The target was a cytochrome c domain-containing protein from Hyphomicrobiales, possibly represented by a single domain. Its binding site combined proline-rich loops with a helical patch of aromatic and charged side chains.

Target sequence: MFRLAVLVAAASLSSAALAADSPSVDFGKHVSIIGGCHDCHTVGYAESNGQIDPDKALKGNPVGYDGPWGTNFAKNLRLTVANMSEDDWVNFAKTFTVGPPMPWFNVHEFNELESRSLYMYIKSLPGDPGPQAPADIPPKK

Starting minibinder, 63 residues: DEEFEEYVAFMREQAILLARYFKRKGKSVEQFRKAFIAQTAGRLDPEDEARILAEAEEIIRSR

In silico complex, binder last:
């Protein structure tokens, strides 16, 4: 009588069972898209109906936003993140404000996983971060 | 001038909206004041800034 040996492979269940429960570059990219970061901070994103040019991704925009405030520019987020630790970024994301049209109040709604993942994504972007966007221009007195 | 007076009027309205936001979020007058000053970045004359802040801060203090 042959005994059938059932090999129970102990599959490591370390599969990404809850990738949304740990920070990641891929989730950070998702946050950057649905959070609207590229709308203003990535040149060509809106005009291309959502293509992210890696040479422009989150480098800010040299074309400003005019209003009663004068002209405000979307800043280079690669430089912003480079000057902060991950923990400093999480605190900054909860508390910062800037003038229009930046929707800082949406960034305040990020949870810790979203904020940490966004930091990781921005830090992962390759190449020279480039220069800062132009300084904001006040209204004429 | 007219452009600057438009800015002052705009920032008064923005201060009211910002104070409503900070009240809704349970944030302090100090946090509101810091946030508003970050948005204006020194563009307001001190007298206009003080007047606008005083008006908007009452929103946070009210029940």
């Amino acid at each position: 009588m042959f005994r059938l040996a059932v090999l129970v492979a102990a599959a490591s269940l370390s599969s990404a069972a809850l990738a949304a429960d740990s920070p990641s570059v891929d989730f950070g990219k998702h946050v950057s898209i649905i959070g609207g970061c590229h709308d203003c901070h990535t040149v060509g994103y809106a005009e291309s109906n959502g293509q992210i040019d890696p040479d422009k991704a989150l480098k800010g925009n040299p074309v400003g936003y005019d209003g009663p405030w004068g002209t405000n520019f979307a800043k280079n987020l690669r430089l912003t993140v480079a000057n902060m630790s991950e923990d400093d970024w999480v605190n900054f994301a909860k508390t910062f404000t800037v003038g229009p049209p930046m929707p800082w109040f949406n960034v305040h709604e990020f949870n810790e996983l979203e904020s940490r993942s966004l930091y990781m994504y921005i830090k992962s972007l390759p190449g020279d971060p480039g220069p800062q966007a132009p300084a904001d221009i006040p209204p004429k007195k | 001038d007219e452009e600057f007076e438009e800015y002052v009027a705009f920032m008064r309205e923005q201060a009211i909206l910002l104070a409503r936001y900070f009240k809704r979020k349970g944030k302090s007058v100090e946090q509101f004041r810091k946030a508003f000053i970050a948005q204006t970045a020194g563009r307001l004359d001190p007298e206009d800034e003080a007047r606008i802040l005083a008006e908007a801060e009452e929103i946070i203090r009210s029940r």

Below, residues numbered up to 63 are the binder's, and higher numbers are the target's. In the binder's first helix, F4 lay against P139 and K141, Y7 and F10 covered P68 and W69, L18 and Y21 met W104, and K25 paired with E109. The second helix placed A35 and Q39 along the target's T97–G99 loop. In the binder loop that followed, R43 and D45 formed salt bridges with D136 and K141, respectively.

All structures and binding effects described here, however plausible, were computed rather than measured. Each mutant was compared with the parent sequence, the best design up to that point, and its swaps were carried forward only where stated.

Y21H, in the first helix, was predicted to be tolerated, with no clear gain. Tyrosine had touched W104 and F105 and hydrogen-bonded to H108, whereas histidine kept only W104. A ring against that tryptophan may have been the position's main contribution.

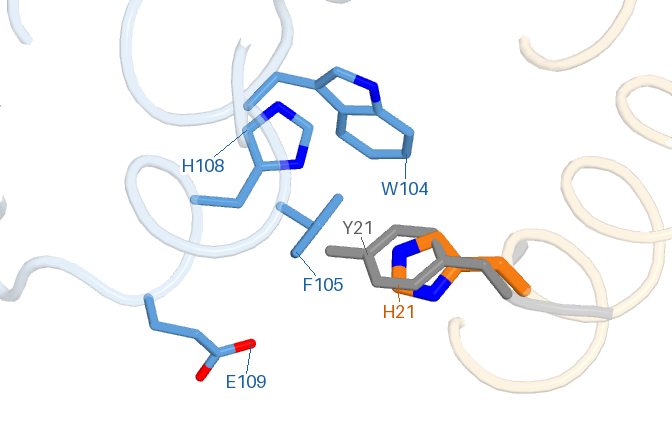
Y21H, with the old side chain in gray, the new one in orange, and target residues W104, F105, H108 and E109 in blue. Here and below, any dashes link polar atoms that lie close in one sampled model; the discussion ignores those that don't recur across predictions.

With A35Y, in the second helix, computed binding went down sharply. Alanine had sat against T97 and hydrogen-bonded to it through the backbone. The mutant could not be placed reliably, but so close an approach probably left no room for a ring.

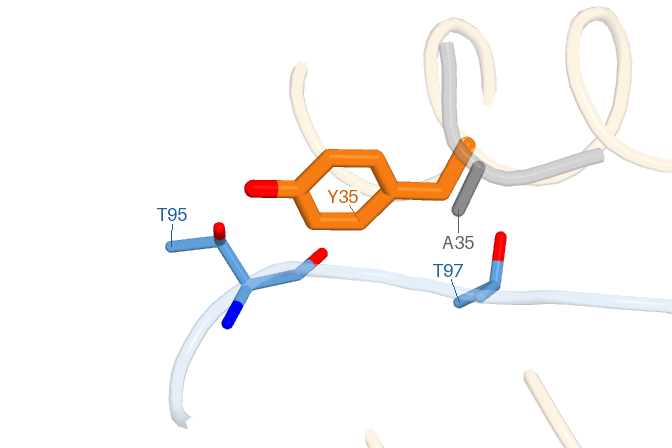
A35Y beside target residues T95 and T97.

The loop swap A41E made the modelled interaction stronger and entered the parent sequence. Alanine had made no lasting contact, and glutamate lay near the similarly charged D136. That pairing would ordinarily repel, so the contacts did not explain the gain.

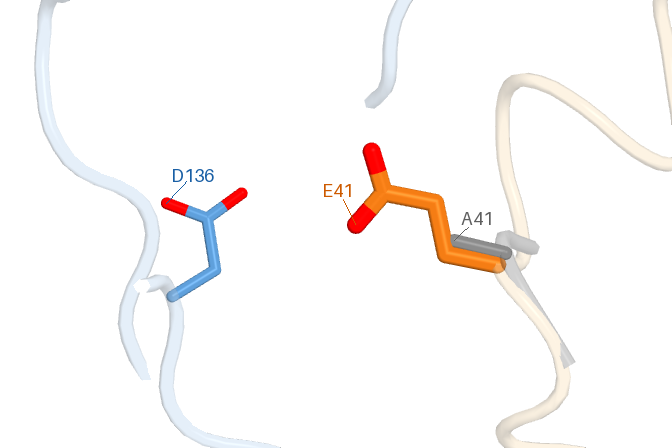
A41E and target residue D136.

Together, F10W and R43K were predicted to be severely damaging. F10 had rested on P68, W69 and P100. R43 had hydrogen-bonded to N72 and the W69 backbone, paired with D136 and touched P138. No dependable binding mode emerged, and the effects of the larger ring and shorter cation could not be separated.

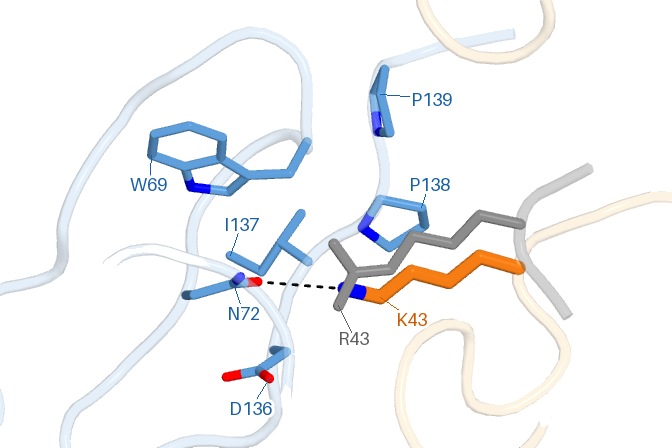
R43K among target residues W69, N72, D136 and P138.

R43V alone was expected to hurt greatly. Valine retained the P138 contact but none of arginine's polar bonds, presumably being too short and nonpolar to engage this site. Y7 also left P68 and Q39 left G99, although F4 gained K140.

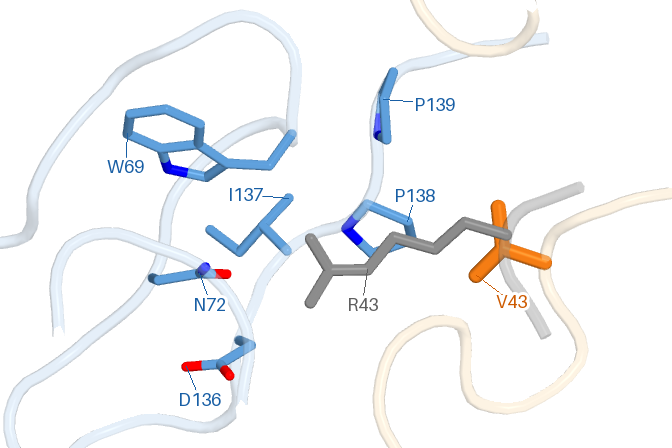
R43V with target residues W69, N72, D136 and P138.

After A35D, the modelled interaction got weaker. Aspartate still touched and hydrogen-bonded to T97, but alanine's backbone bond was gone, as were the Q39 bond to V98 and the Y7 contact with P68. E41 also moved away from D136. The larger, charged side chain may have shifted the helix.

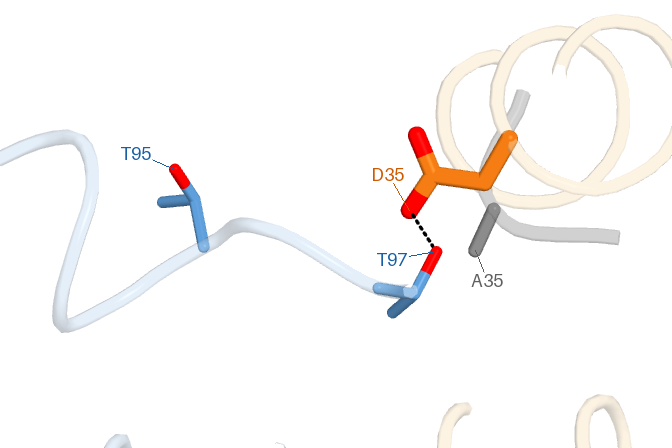
A35D next to target residues T95 and T97.

Y7T, in the first helix, sent computed binding far down. Tyrosine had spanned P68, W69 and P139, linking two target loops. The mutant's placement was uncertain, but threonine was probably too small to bridge them.

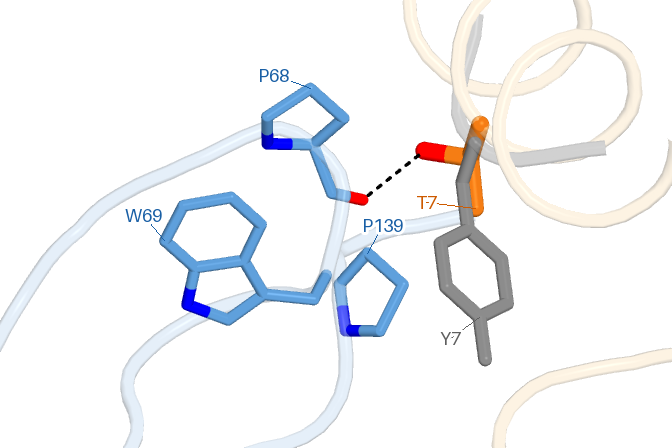
Y7T facing target residues P68, W69 and P139.

A35L was predicted to be highly damaging. No trustworthy arrangement replaced alanine's close fit against T97. Aromatic, acidic and aliphatic replacements had now all fared worse, suggesting that size was the constraint.

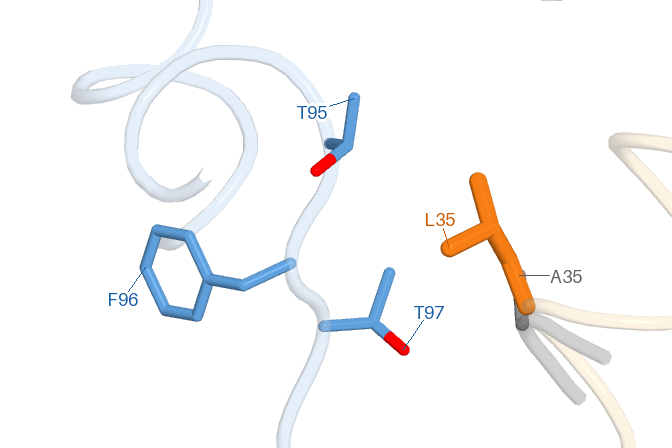
A35L alongside target residues T95, F96 and T97.

Combining E3R with F10L in the first helix weakened the modelled interaction. E3 had only grazed K140, while arginine lay against G67 and bonded to its backbone. Leucine kept P68 and W69 but lost P100; Y21 also lost F105, and Q39 lost G99 and its V98 hydrogen bond. Poorer coverage of P100 was a possible cause, though neither swap was tested alone.

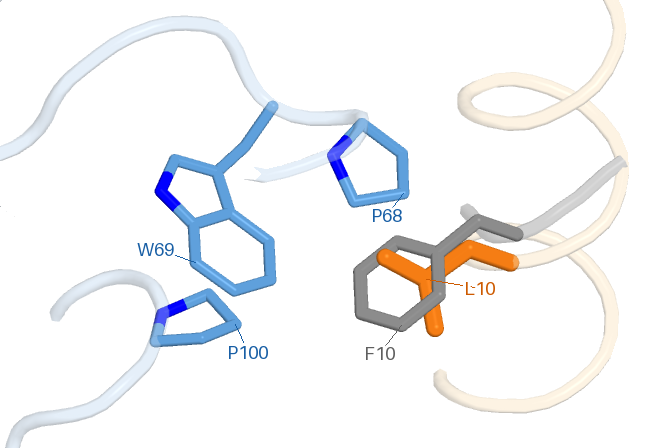
F10L with target residues P68, W69 and P100.

F4M with Q39M was predicted to be advantageous, and both joined the parent sequence. Position 4 gave up packing on K141 and only brushed P139 and K140, while E3 gained packing and a hydrogen bond at K140. Glutamine had lain along T97–G99, bonded to the V98 backbone; M39 instead rested on V98 and W104. A flexible nonpolar chain plausibly suited those hydrophobic neighbours, but the gain belonged to the pair.

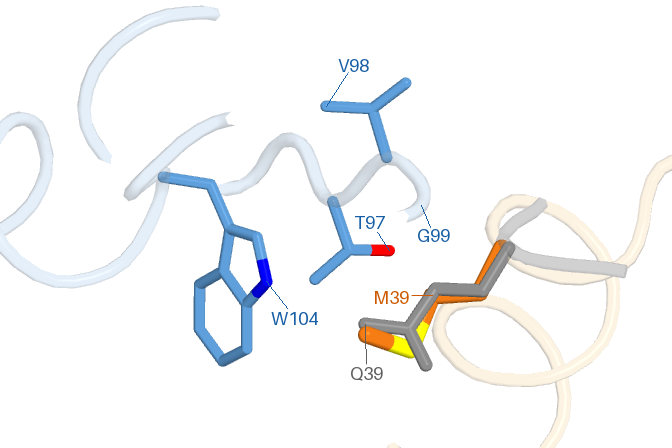
Q39M near target residues T97, V98, G99 and W104.

When D1K accompanied R43K, computed binding went down steeply. At the N-terminus, a faint contact with K141 became a bond between backbones. K43 kept the bonds to W69 and N72 and touched P138 and P139, but lost D136. Both mutants containing R43K had fared badly, which cast suspicion on lysine without isolating it.

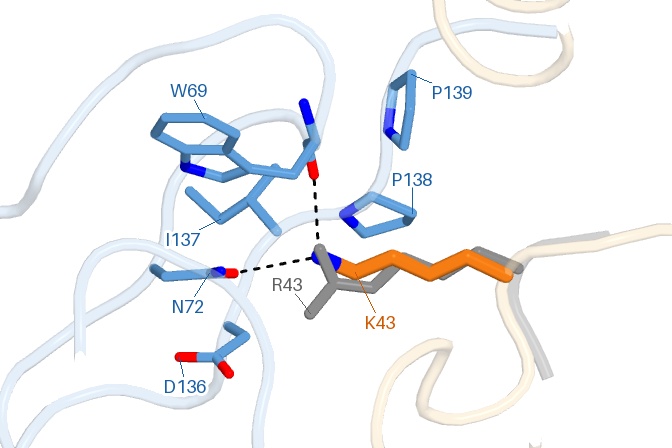
R43K amid target residues W69, N72, D136, P138 and P139.

The pair E3T and Y21I was expected to hurt considerably. Threonine traded glutamate's hold on K140 for contact with P139. Isoleucine kept none of tyrosine's contacts with W104, F105 and H108. Given the earlier tolerance of histidine, losing a flat ring beside W104 was a reasonable, unconfirmed explanation.

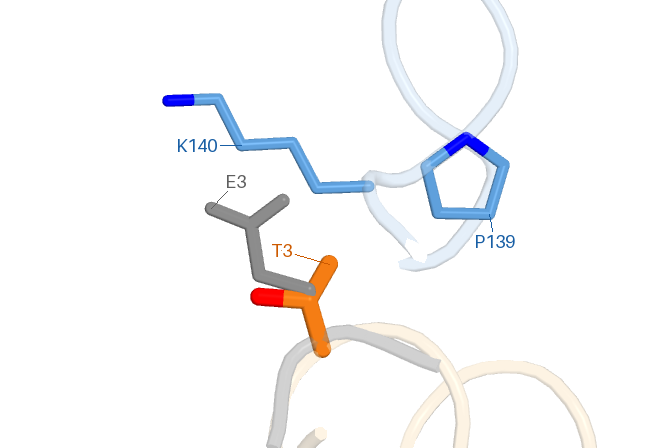
E3T by target residues P139 and K140.

With M4W, S28G and R43Y, computed binding went up, and all three passed into the parent sequence. Tryptophan spread across P139, K140 and K141, where methionine had made little contact, while loop position 28 stayed off the target. Tyrosine kept P138 and replaced arginine's polar network with a hydrogen bond to the D136 backbone. E41 now touched D136, whereas E3 released K140 and Y7 released P68. Broad rings may have suited this proline-rich stretch, and in this combination the salt bridge to D136 was dispensable.

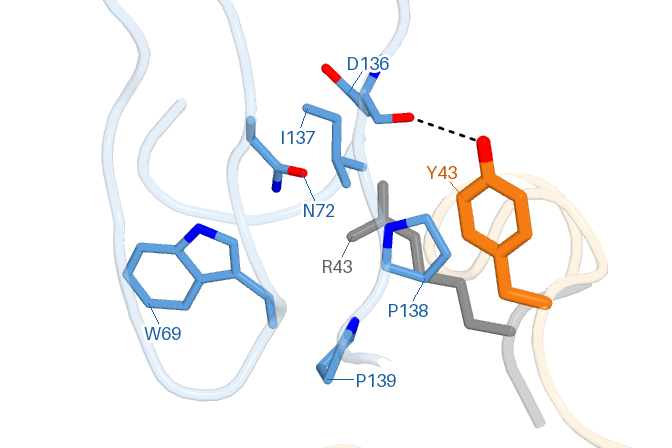
R43Y with target residues W69, N72, D136 and P138.

L18A, F36L and A38N together left the modelled interaction much weaker. A18 still touched W104, though alanine offers less nonpolar surface than leucine. L36 skimmed T97, which F36 had not steadily reached, and position 38 remained marginal. Among other shifts, W4 lost K140, and the Y21 hydrogen bond moved from H108 to the F105 backbone. Thinner cover of W104 or disturbed packing within the binder could have been responsible.

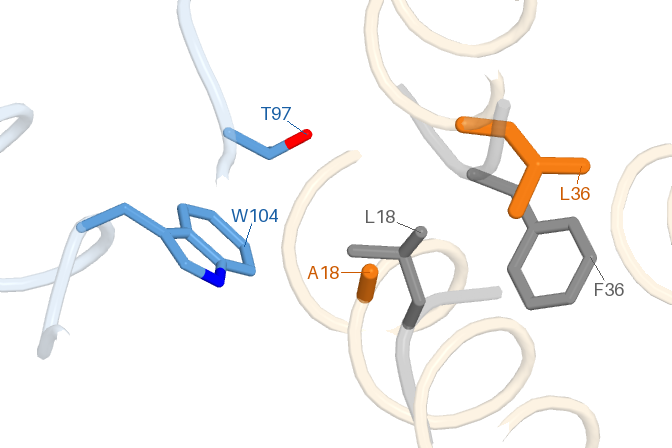
L18A and F36L with target residues T97 and W104.

I37P plus A38N, both in the second helix, left computed binding essentially unchanged. Neither residue at position 37 engaged the target, while asparagine turned a glancing contact with T97 into packing and a hydrogen bond. M39 exchanged W104 for G99. Proline often distorts helices, so gains and losses may have cancelled.

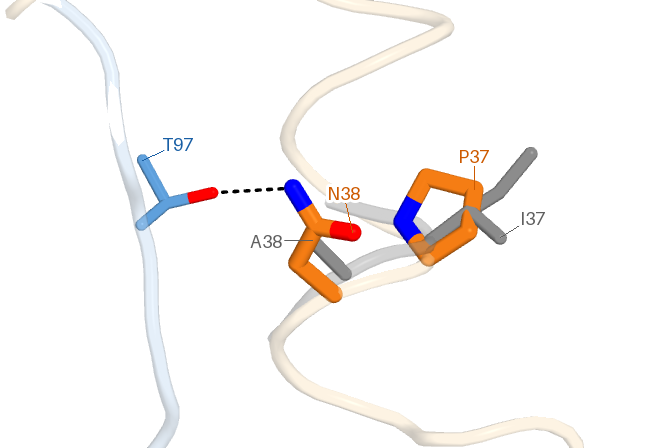
I37P and A38N near target residue T97.

On its own, A38N was predicted to be tolerated but brought no advantage. Alanine had barely reached T97, and asparagine only brushed T97 and V98. This pointed to L18A, F36L or both as the likely source of the earlier triple mutant's loss.

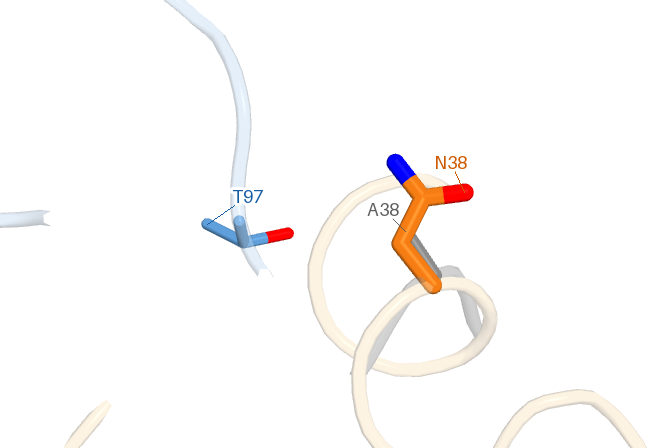
A38N beside target residue T97.

The combination of F10W, Q14W and M39Y was predicted to be very damaging. W10 preserved phenylalanine's partners, and W14, one helical turn away, pressed on P100, which glutamine had hardly touched. Y39 kept V98 but exchanged W104 for G99. Although Y43 gained a bond to the P139 backbone, D1 lost K141, W4 lost P139, and A35 lost its backbone bond to T97. Three enlarged side chains may have crowded the interface.

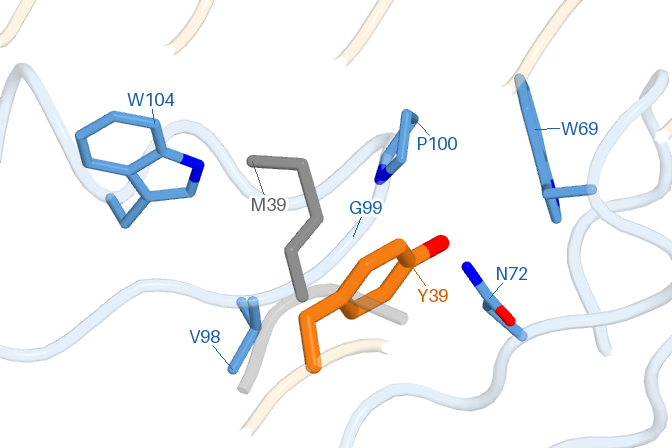
M39Y among target residues W69, V98, G99, P100 and W104.

The best design overall carried F4W, S28G, Q39M, A41E and R43Y relative to the start. Its predicted binding was far stronger than the starting design's, and its interface was modelled with confidence.

Final sequence: DEEWEEYVAFMREQAILLARYFKRKGKGVEQFRKAFIAMTEGYLDPEDEARILAEAEEIIRSR

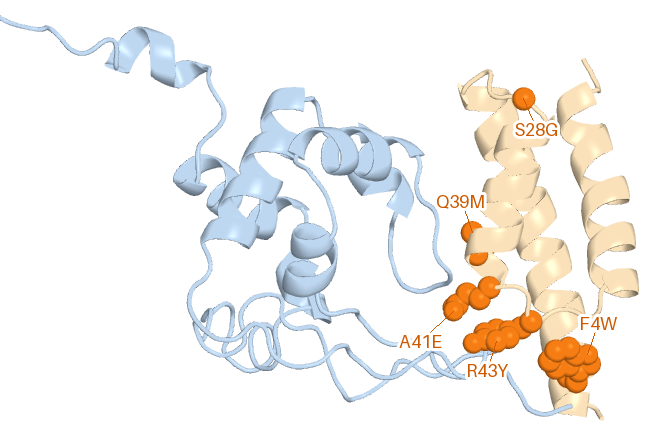
The final complex, with the target in pale blue, the binder in pale orange, and side chains that differ from the start as orange spheres.

Overall, the predictions favored aromatic side chains against the target's proline-rich loops: W4 along P139–K141, Y7 between W69 and P139, F10 over P68, W69 and P100, and Y43 on P138 with a bond to D136. Around W104 they favored nonpolar L18 and M39 with a ring at position 21, and against T97 a small alanine at position 35. W4, M39 and Y43 were supported only in combinations, whereas E41 helped alone for no evident reason. K25 and D45 supplied salt bridges to E109 and K141 but were never varied. The predictions argued against enlarging position 35, shrinking position 7 or placing valine at 43. Less directly, they also disfavored lysine at 43, isoleucine at 21, replacing F10, trimming L18 and F36 together, and crowding several large rings around P100.